Designing a nanobody against a nematode histone acetyltransferase

A tyrosine, with a second tyrosine right beside it, marks a mostly helical site on a histone acetyltransferase from Rhabditida. Lysines, glutamates and an arginine lie around the aromatic pair. All the structures and binding effects described here are computed, and none has been measured.

The target, possibly a single domain of the protein: MTFDIVGSLPTPDPPALSKPWHQSVNKDLRNHIVGKIVKEIFPSIDSAAMQDQRIKDLILYARKVEKERFETASDKEEYYYLLAEHIYKIRKYLQEKKNRRLEQSQRSGDDPSLPSL

The starting nanobody: DVQLVESGGGVVQPGGSLRLSCVASGYISSIPVIGWYRQAPGKEREKVAHIFKDGSLTYADSAKGRFTISRDESKNTVYLQMNSLRPEDTAAYYCRAVGSDNLDIYWGQGTLVTVSS

Backbone model:
């Protein structure tokens, strides 16, 4: 069973400076992308996790990532590609961090629960 | 994963027409953005045209009025109809997409268009 975080997200903040292409992107789309970023970092999120302060901080991080790309992009296709590039960097960072924990776990047996950003 | 396969390139005289095809694996109607880039010899890769999940379209200034992007969901294919071709349209044309599940960036292998007399 997959939890749909999008329904739990507040309305996205408006951009500091509006651009014409922003009118072609509604708030539901922006929240959908925030949800994708959150699930990339914590794929097993559920309704109980939403009360955890670390998950609230993750949501704030994801909002900042989305908002920065929304503000920076010059058009809608660039918005998508800038977001995709950042998600790739997150995925790569998390995989490298997982590899280091596996190496340490084979030597020391440590088992961290939630990855830091 | 999304796989993209381009076809339809070739040699054509100035003023001629070509239709490029990009066949996508998976369900094309779920892809947030898919479109075309081109790279001429000695130049940077530049966007040409994109089609979004909601059906909206964007075109580079160099393509407006001459090129038409379209989508056939029954064939999982995106087309680029290129009319009134000029020697400066000579380039390798690449299909590019953002995947619907993980927002990864996918590129095709490219198809060569040569416009010469």
């Amino acid at each position: 069973m997959t939890f749909d975080i999008v329904g739990s997200l507040p309305t996205p903040d408006p951009p500091a400076l509006s651009k014409p292409w922003h009118q072609s992107v509604n708030k539901d789309l922006r929240n959908h992308i925030v949800g994708k970023i959150v699930k990339e970092i914590f794929p097993s999120i559920d309704s109980a996790a939403m009360q955890d302060q670390r998950i609230k901080d993750l949501i704030l991080y994801a909002r900042k990532v989305e908002k920065e790309r929304f503000e920076t992009a010059s058009d809608k296709e660039e918005y998508y590609y800038l977001l995709a590039e950042h998600i790739y960097k997150i995925r790569k960072y998390l995989q490298e961090k997982k590899n280091r924990r596996l190496e340490q776990s084979q030597r020391s047996g440590d088992d961290p629960s939630l990855p830091s950003l | 994963d999304v796989q993209l396969v381009e076809s339809g390139g070739g040699v054509v005289q100035p003023g001629g027409s070509l239709r490029l095809s990009c066949v996508a694996s998976g369900y094309i109607s779920s892809i947030p953005v898919i479109g075309w880039y081109r790279q001429a010899p000695g130049k940077e890769r530049e966007k040409v045209a994109h089609i979004f999940k909601d059906g909206s379209l964007t075109y580079a200034d160099s393509a407006k009025g001459r090129f038409t992007i379209s989508r056939d969901e029954s064939k999982n294919t995106v087309y680029l109809q290129m009319n009134s071709l000029r020697p400066e349209d000579t380039a390798a044309y690449y299909c590019r997409a953002v995947g619907s599940d993980n927002l990864d960036i996918y590129w095709g292998q490219g198809t060569l268009v040569t416009v010469s007399s």

Residues are numbered sequentially along each chain, with no antibody numbering scheme. Each step mutates the best design so far, called the parent.

Step 1. Given P32->A in CDR1, the model expects greatly improved binding. The starting design has no reliable docked position, whereas the mutant settles with A32 against the target's Y80. Replacing proline frees the backbone and leaves a small methyl group, which may let the loop fit against the ring. This design becomes the parent.

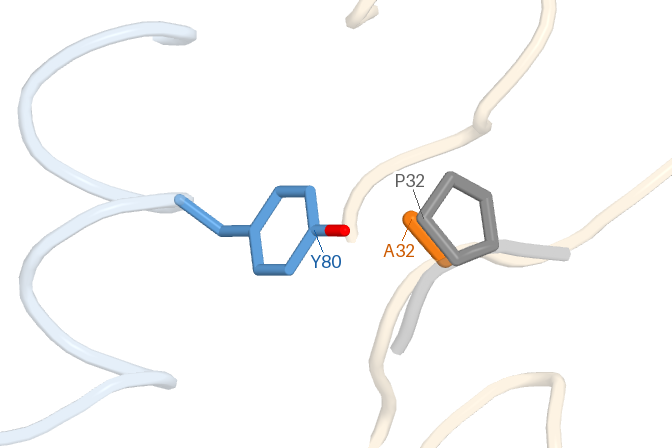
P32->A beside the target's Y80, with the old side chain in gray, the new one in orange and the target in blue. Dashes in these pictures mark polar contacts in a single prediction; only those that persist from model to model count as bonds in the text.

Step 2. As for H50->E + F52->T + D54->N in CDR2, the binder is predicted to bind far worse. In the parent, H50 packs against the target's E77 and Y81 and hydrogen bonds to Y81, F52 covers K76, E77 and Y80, and D54 grazes K76. The mutant cannot be placed with confidence. Losing two rings and putting an acid near E77 could both hurt, but the effects cannot be separated.

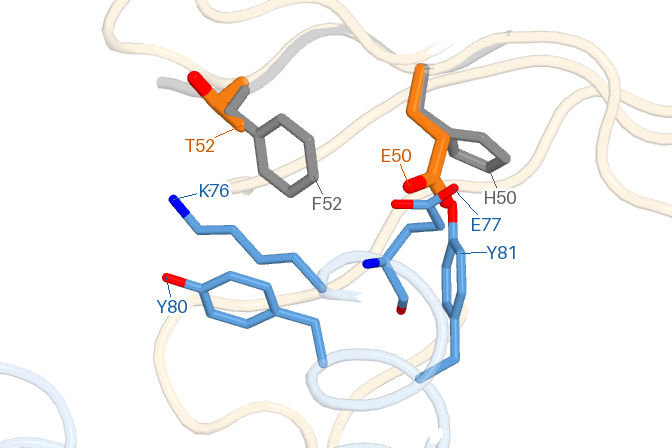
F52->T and H50->E, laid onto the parent's pose near the target's K76, E77, Y80 and Y81.

Step 3. With I105->V in CDR3, predicted binding worsens. Isoleucine rests on the target's Y81 and A84, while valine, one carbon shorter, only brushes them. That extra reach seems to matter on this nonpolar patch, so I105 stays.

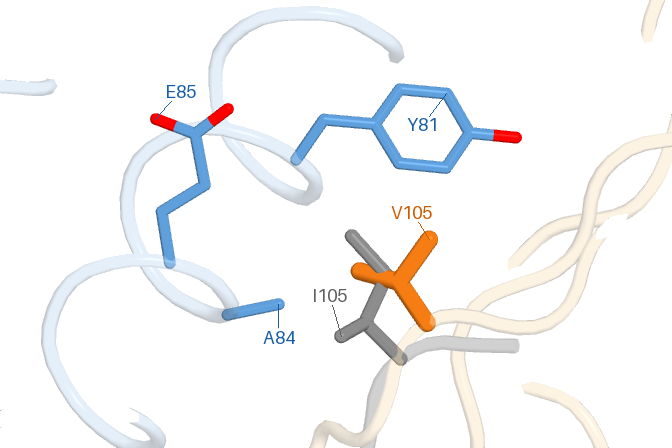
I105->V near the target's Y81, A84 and E85.

Step 4. Given I34->V + F52->Y + D104->G, the model expects much weaker binding. Y52 keeps the phenylalanine's contacts and adds a hydrogen bond to the target's E77 backbone, and the binder's D54 gains a salt bridge to K76. However, V34 loses a light touch on Y81, and G104 gives up a salt bridge to R91. The binder's Y37 also leaves Y81, and its R96 parts from E85. The new bonds apparently fail to offset the losses, though no one mutation can be blamed.

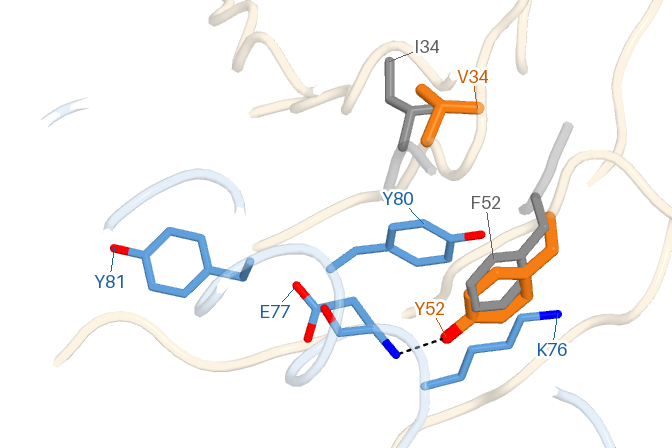
F52->Y and I34->V with the target's K76, E77, Y80 and Y81.

Step 5. As for V33->W in CDR1, the binder ends up with weaker predicted binding. Valine packs on the target's Y80 and Y81. Tryptophan keeps both, reaches E77 and hydrogen bonds to its backbone, while the binder's L103 and I105 pick up A84 and E85. But its Y37 and R96 lose contacts with Y81, and F52 comes off Y80, suggesting that the bulky ring displaces its neighbors.

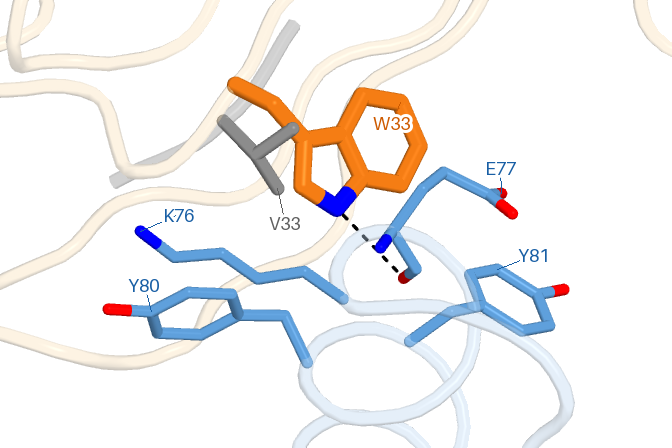
V33->W among the target's K76, E77, Y80 and Y81.

Step 6. With G99->D + N102->S + I105->V in CDR3, computed binding drops sharply. In the parent, G99 has no lasting contact, N102 makes a backbone hydrogen bond to the target's R91, and I105 lies on Y81 and A84. The mutant has no dependable pose. I105->V is a smaller setback alone, so the other mutations probably add to the damage.

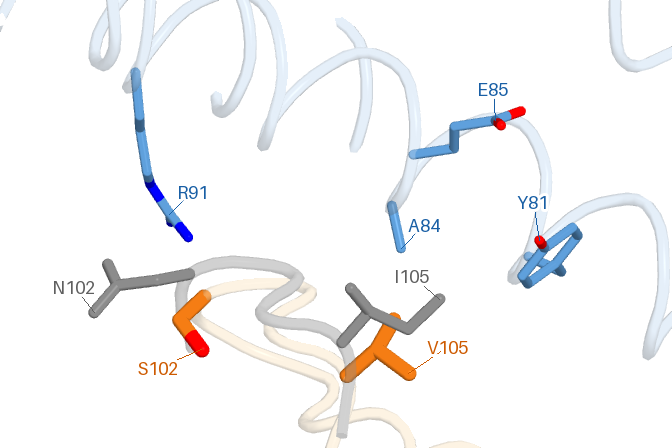
I105->V and N102->S with the target's Y81, A84, E85 and R91.

Step 7. Given G35->E in CDR1, the model expects greatly diminished binding. Glycine just touches the target's Y81, and glutamate leaves no convincing complex. There may be no room for a side chain here, particularly an acidic one near the target's own glutamates.

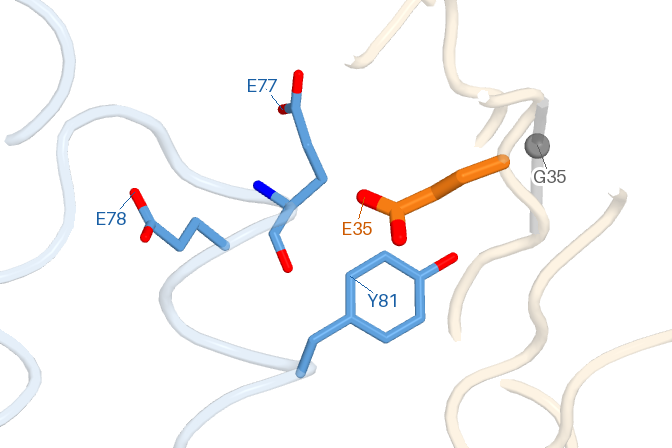
G35->E, laid onto the parent's pose near the target's E77, E78 and Y81.

Step 8. As for V33->I, the binder is predicted to bind far worse. Isoleucine keeps valine's contacts with the target's Y80 and Y81 and adds E77, but the binder's K47 loses E77 and N102 loses its bond to R91. As with tryptophan, extra bulk seems to disturb contacts elsewhere, though these changes do not explain why the smaller addition costs more.

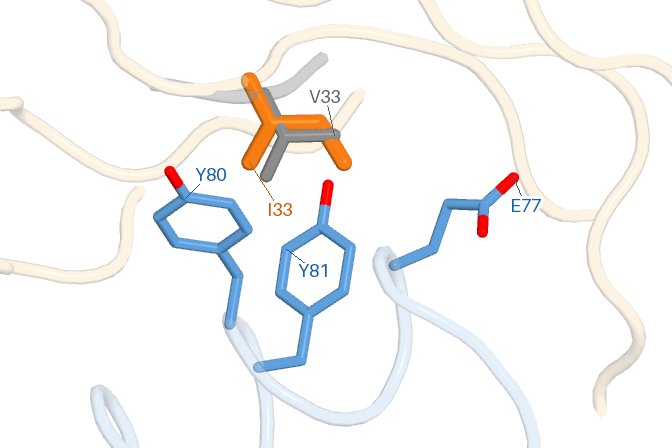
V33->I against the target's E77, Y80 and Y81.

Step 9. With D54->V in CDR2, predicted binding falls steeply. Aspartate only grazes the target's K76, yet the valine mutant has no reliable pose. So light a contact hardly explains the result. The acid may offer a useful attraction to the lysine, or help shape the CDR2 turn.

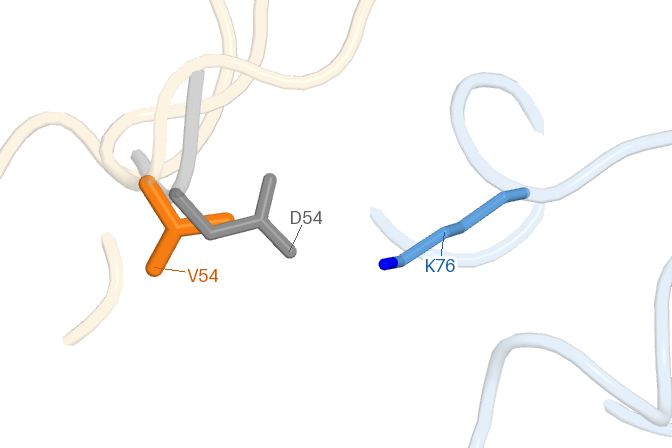
D54->V, laid onto the parent's pose beside the target's K76.

Step 10. Given V98->F in CDR3, the model expects much poorer binding. Valine nestles against the target's Y80, Y81 and A84, and with phenylalanine the model finds no trustworthy placement. A ring is probably too large for a space so close to the helix.

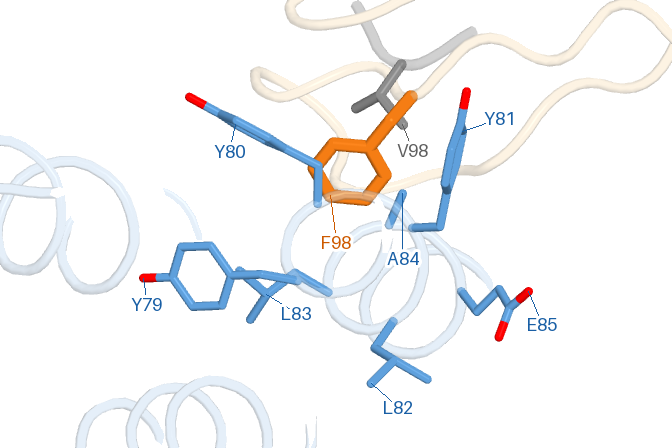
V98->F, laid onto the parent's pose along the target's Y79 through E85.

Step 11. As for F52->N, the binder ends up with far weaker predicted binding and no well-defined pose. Phenylalanine spans the target's K76, E77 and Y80. A short, polar amide is likely a poor substitute against a tyrosine ring and the carbon stems of two charged residues.

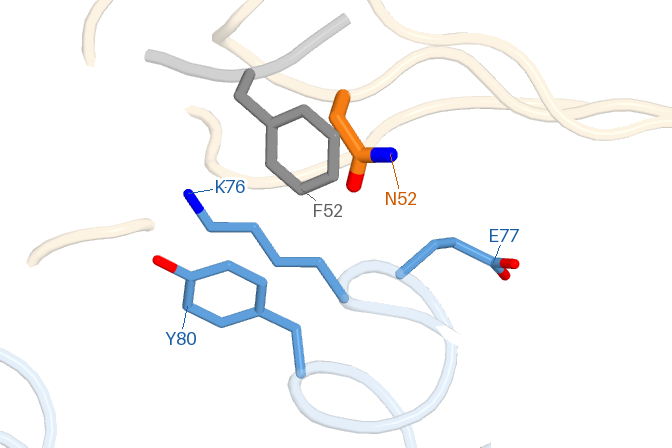
F52->N with the target's K76, E77 and Y80.

Step 12. With D104->R in CDR3, predicted binding improves. A salt bridge to the target's R91 gives way to packing between two arginines, despite their like charges. The binder's D54 gains a salt bridge to K76, while Y37 and R96 lose contacts with Y81 and K47 leaves E77. Arginines can stack their flat ends, which may help, although the contacts do not settle the cause. This is the new parent.

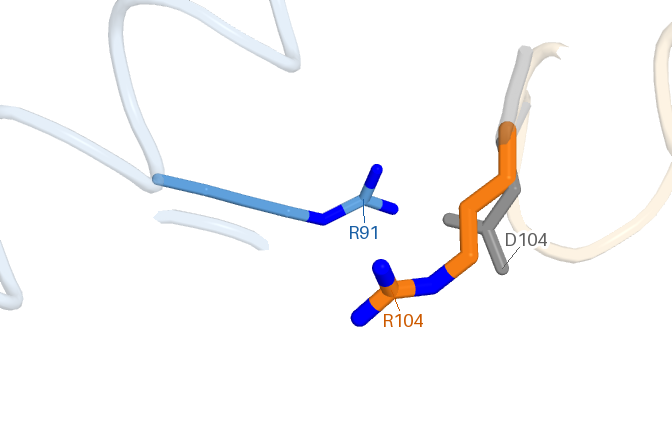
D104->R next to the target's R91.

Step 13. Given R96->I + V98->F + L103->Y in CDR3, the model expects greatly reduced binding. In this parent, R96 forms a salt bridge to the target's E77 and packs on Y81, V98 meets Y80, and L103 lies on Y80 and I87. The mutant has no credible pose. V98->F does the same alone in the earlier parent, so little can be said of the other two.

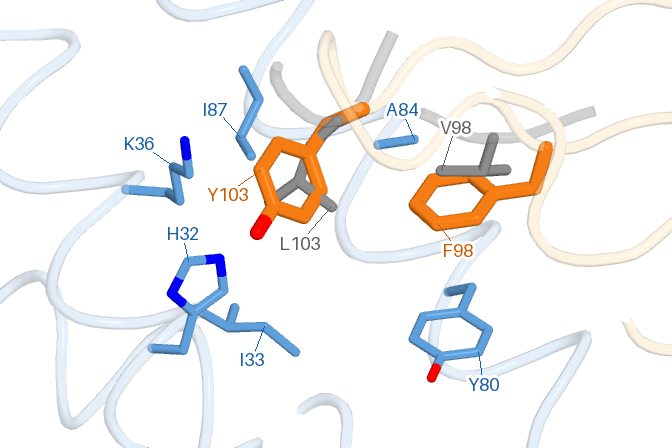
L103->Y and V98->F with the target's H32, I33, K36, Y80, A84 and I87.

Step 14. As for F52->I, the binder is predicted to bind worse. Isoleucine still packs on the target's K76 and E77 but misses Y80. A nonpolar side chain seems to do part of the job, with phenylalanine's ring providing the reach to the tyrosine.

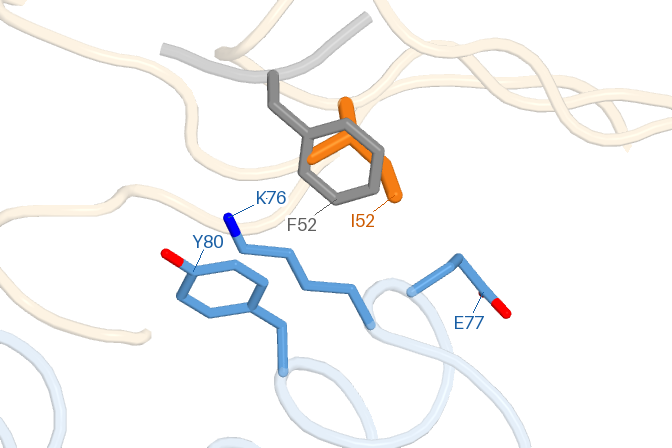
F52->I with the target's K76, E77 and Y80.

Step 15. With V33->L + F52->M + R96->L, computed binding worsens greatly. In the parent, V33 and F52 both pack on the target's E77 and Y80, F52 also covers K76, and R96 engages E77 and Y81. The mutant cannot be docked reliably. Enlarging residue 33 and removing the ring at 52 both echo earlier setbacks, but neither is isolated here.

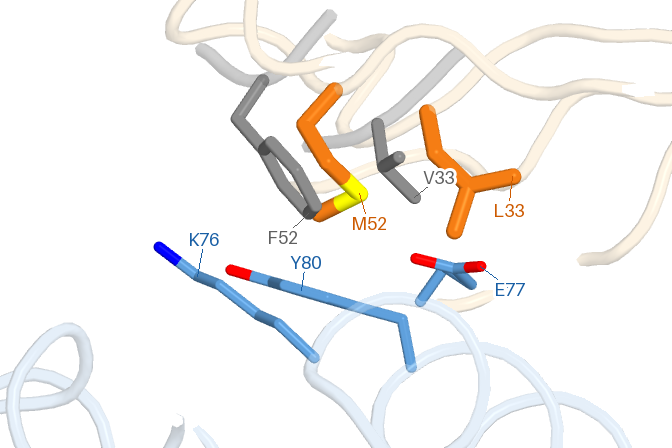
F52->M and V33->L near the target's K76, E77 and Y80.

Step 16. Given I31->F + S100->N + N102->Q, the model expects improved binding. Residue 31 in CDR1 has no lasting target contact before or after. In CDR3, the backbone hydrogen bond from residue 100 moves from the target's H32 to K36, and Q102 keeps the one to R91. The binder's V98 regains Y81 and A84 and R96 bonds to Y81 again, while V33, Y37 and R96 lose contacts with E77. The loop may sit better on the helix, but the credit belongs to the set, which is carried forward.

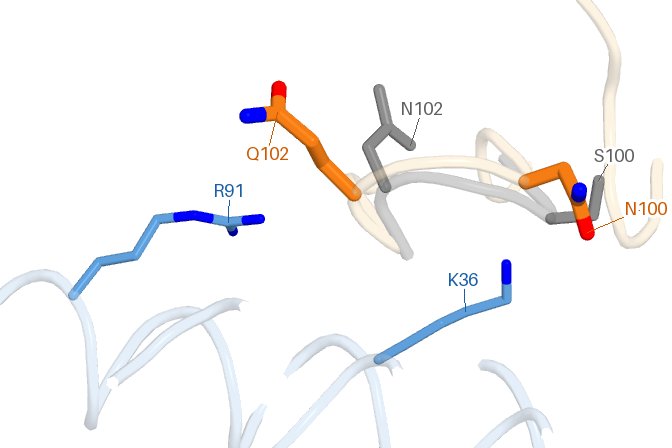
N102->Q and S100->N with the target's K36 and R91.

Step 17. As for S56->G in CDR2, predicted binding stays about the same. Serine skims the target's K76 and glycine makes no lasting contact, so this side chain appears to contribute little. The parent is kept.

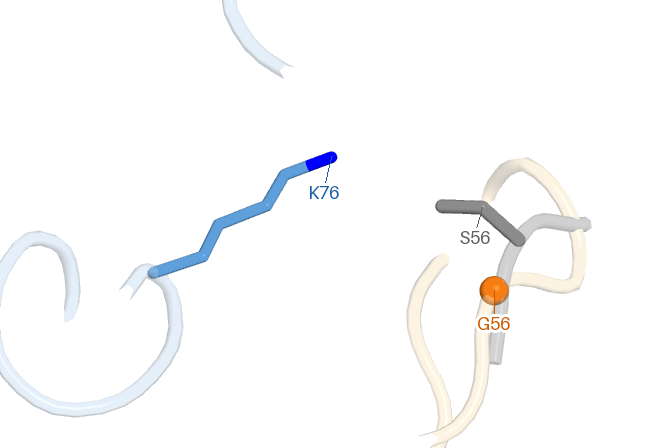
S56->G near the target's K76.

The best design overall comes from step 16 and carries I31->F + P32->A + S100->N + N102->Q + D104->R. It is predicted to bind far better than the start, with a confidently modelled interface.

Its sequence: DVQLVESGGGVVQPGGSLRLSCVASGYISSFAVIGWYRQAPGKEREKVAHIFKDGSLTYADSAKGRFTISRDESKNTVYLQMNSLRPEDTAAYYCRAVGNDQLRIYWGQGTLVTVSS

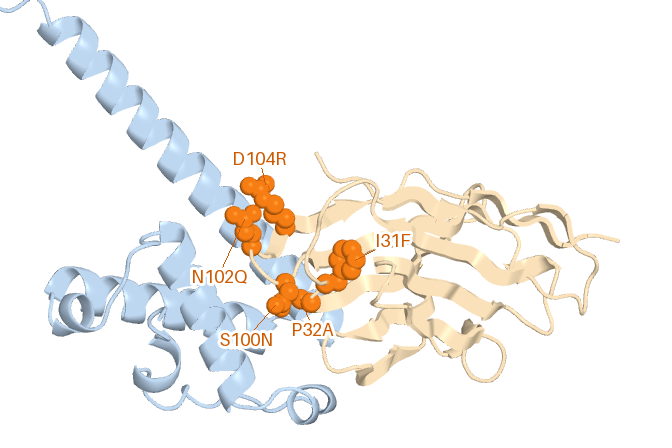
The final complex, with the target in pale blue, the binder in pale orange and the side chains that differ from the start as orange spheres.

The predictions favor a close, mostly nonpolar fit around the target's Y80, Y81 and A84. On the binder, that means alanine rather than proline at 32, compact valines at 33 and 98, glycine at 35, phenylalanine at 52 and isoleucine at 105. The binder's Y37 and R96 add packing on Y81.

Charged and polar residues line the edges. The binder's D54 pairs with the target's K76, K47 pairs with D75 and E77, and H50 rests on E77. In CDR3, N100 and Q102 make backbone hydrogen bonds to K36 and R91, L103 packs on K36 and I87, and arginine is favored over aspartate at 104 despite facing R91.

The predictions argue against extra bulk at binder positions 33 and 98, glutamate at 35, valine at 54, and smaller side chains at 52 and 105. On this target, a new contact is a poor guide unless the rest of the interface is checked along with it.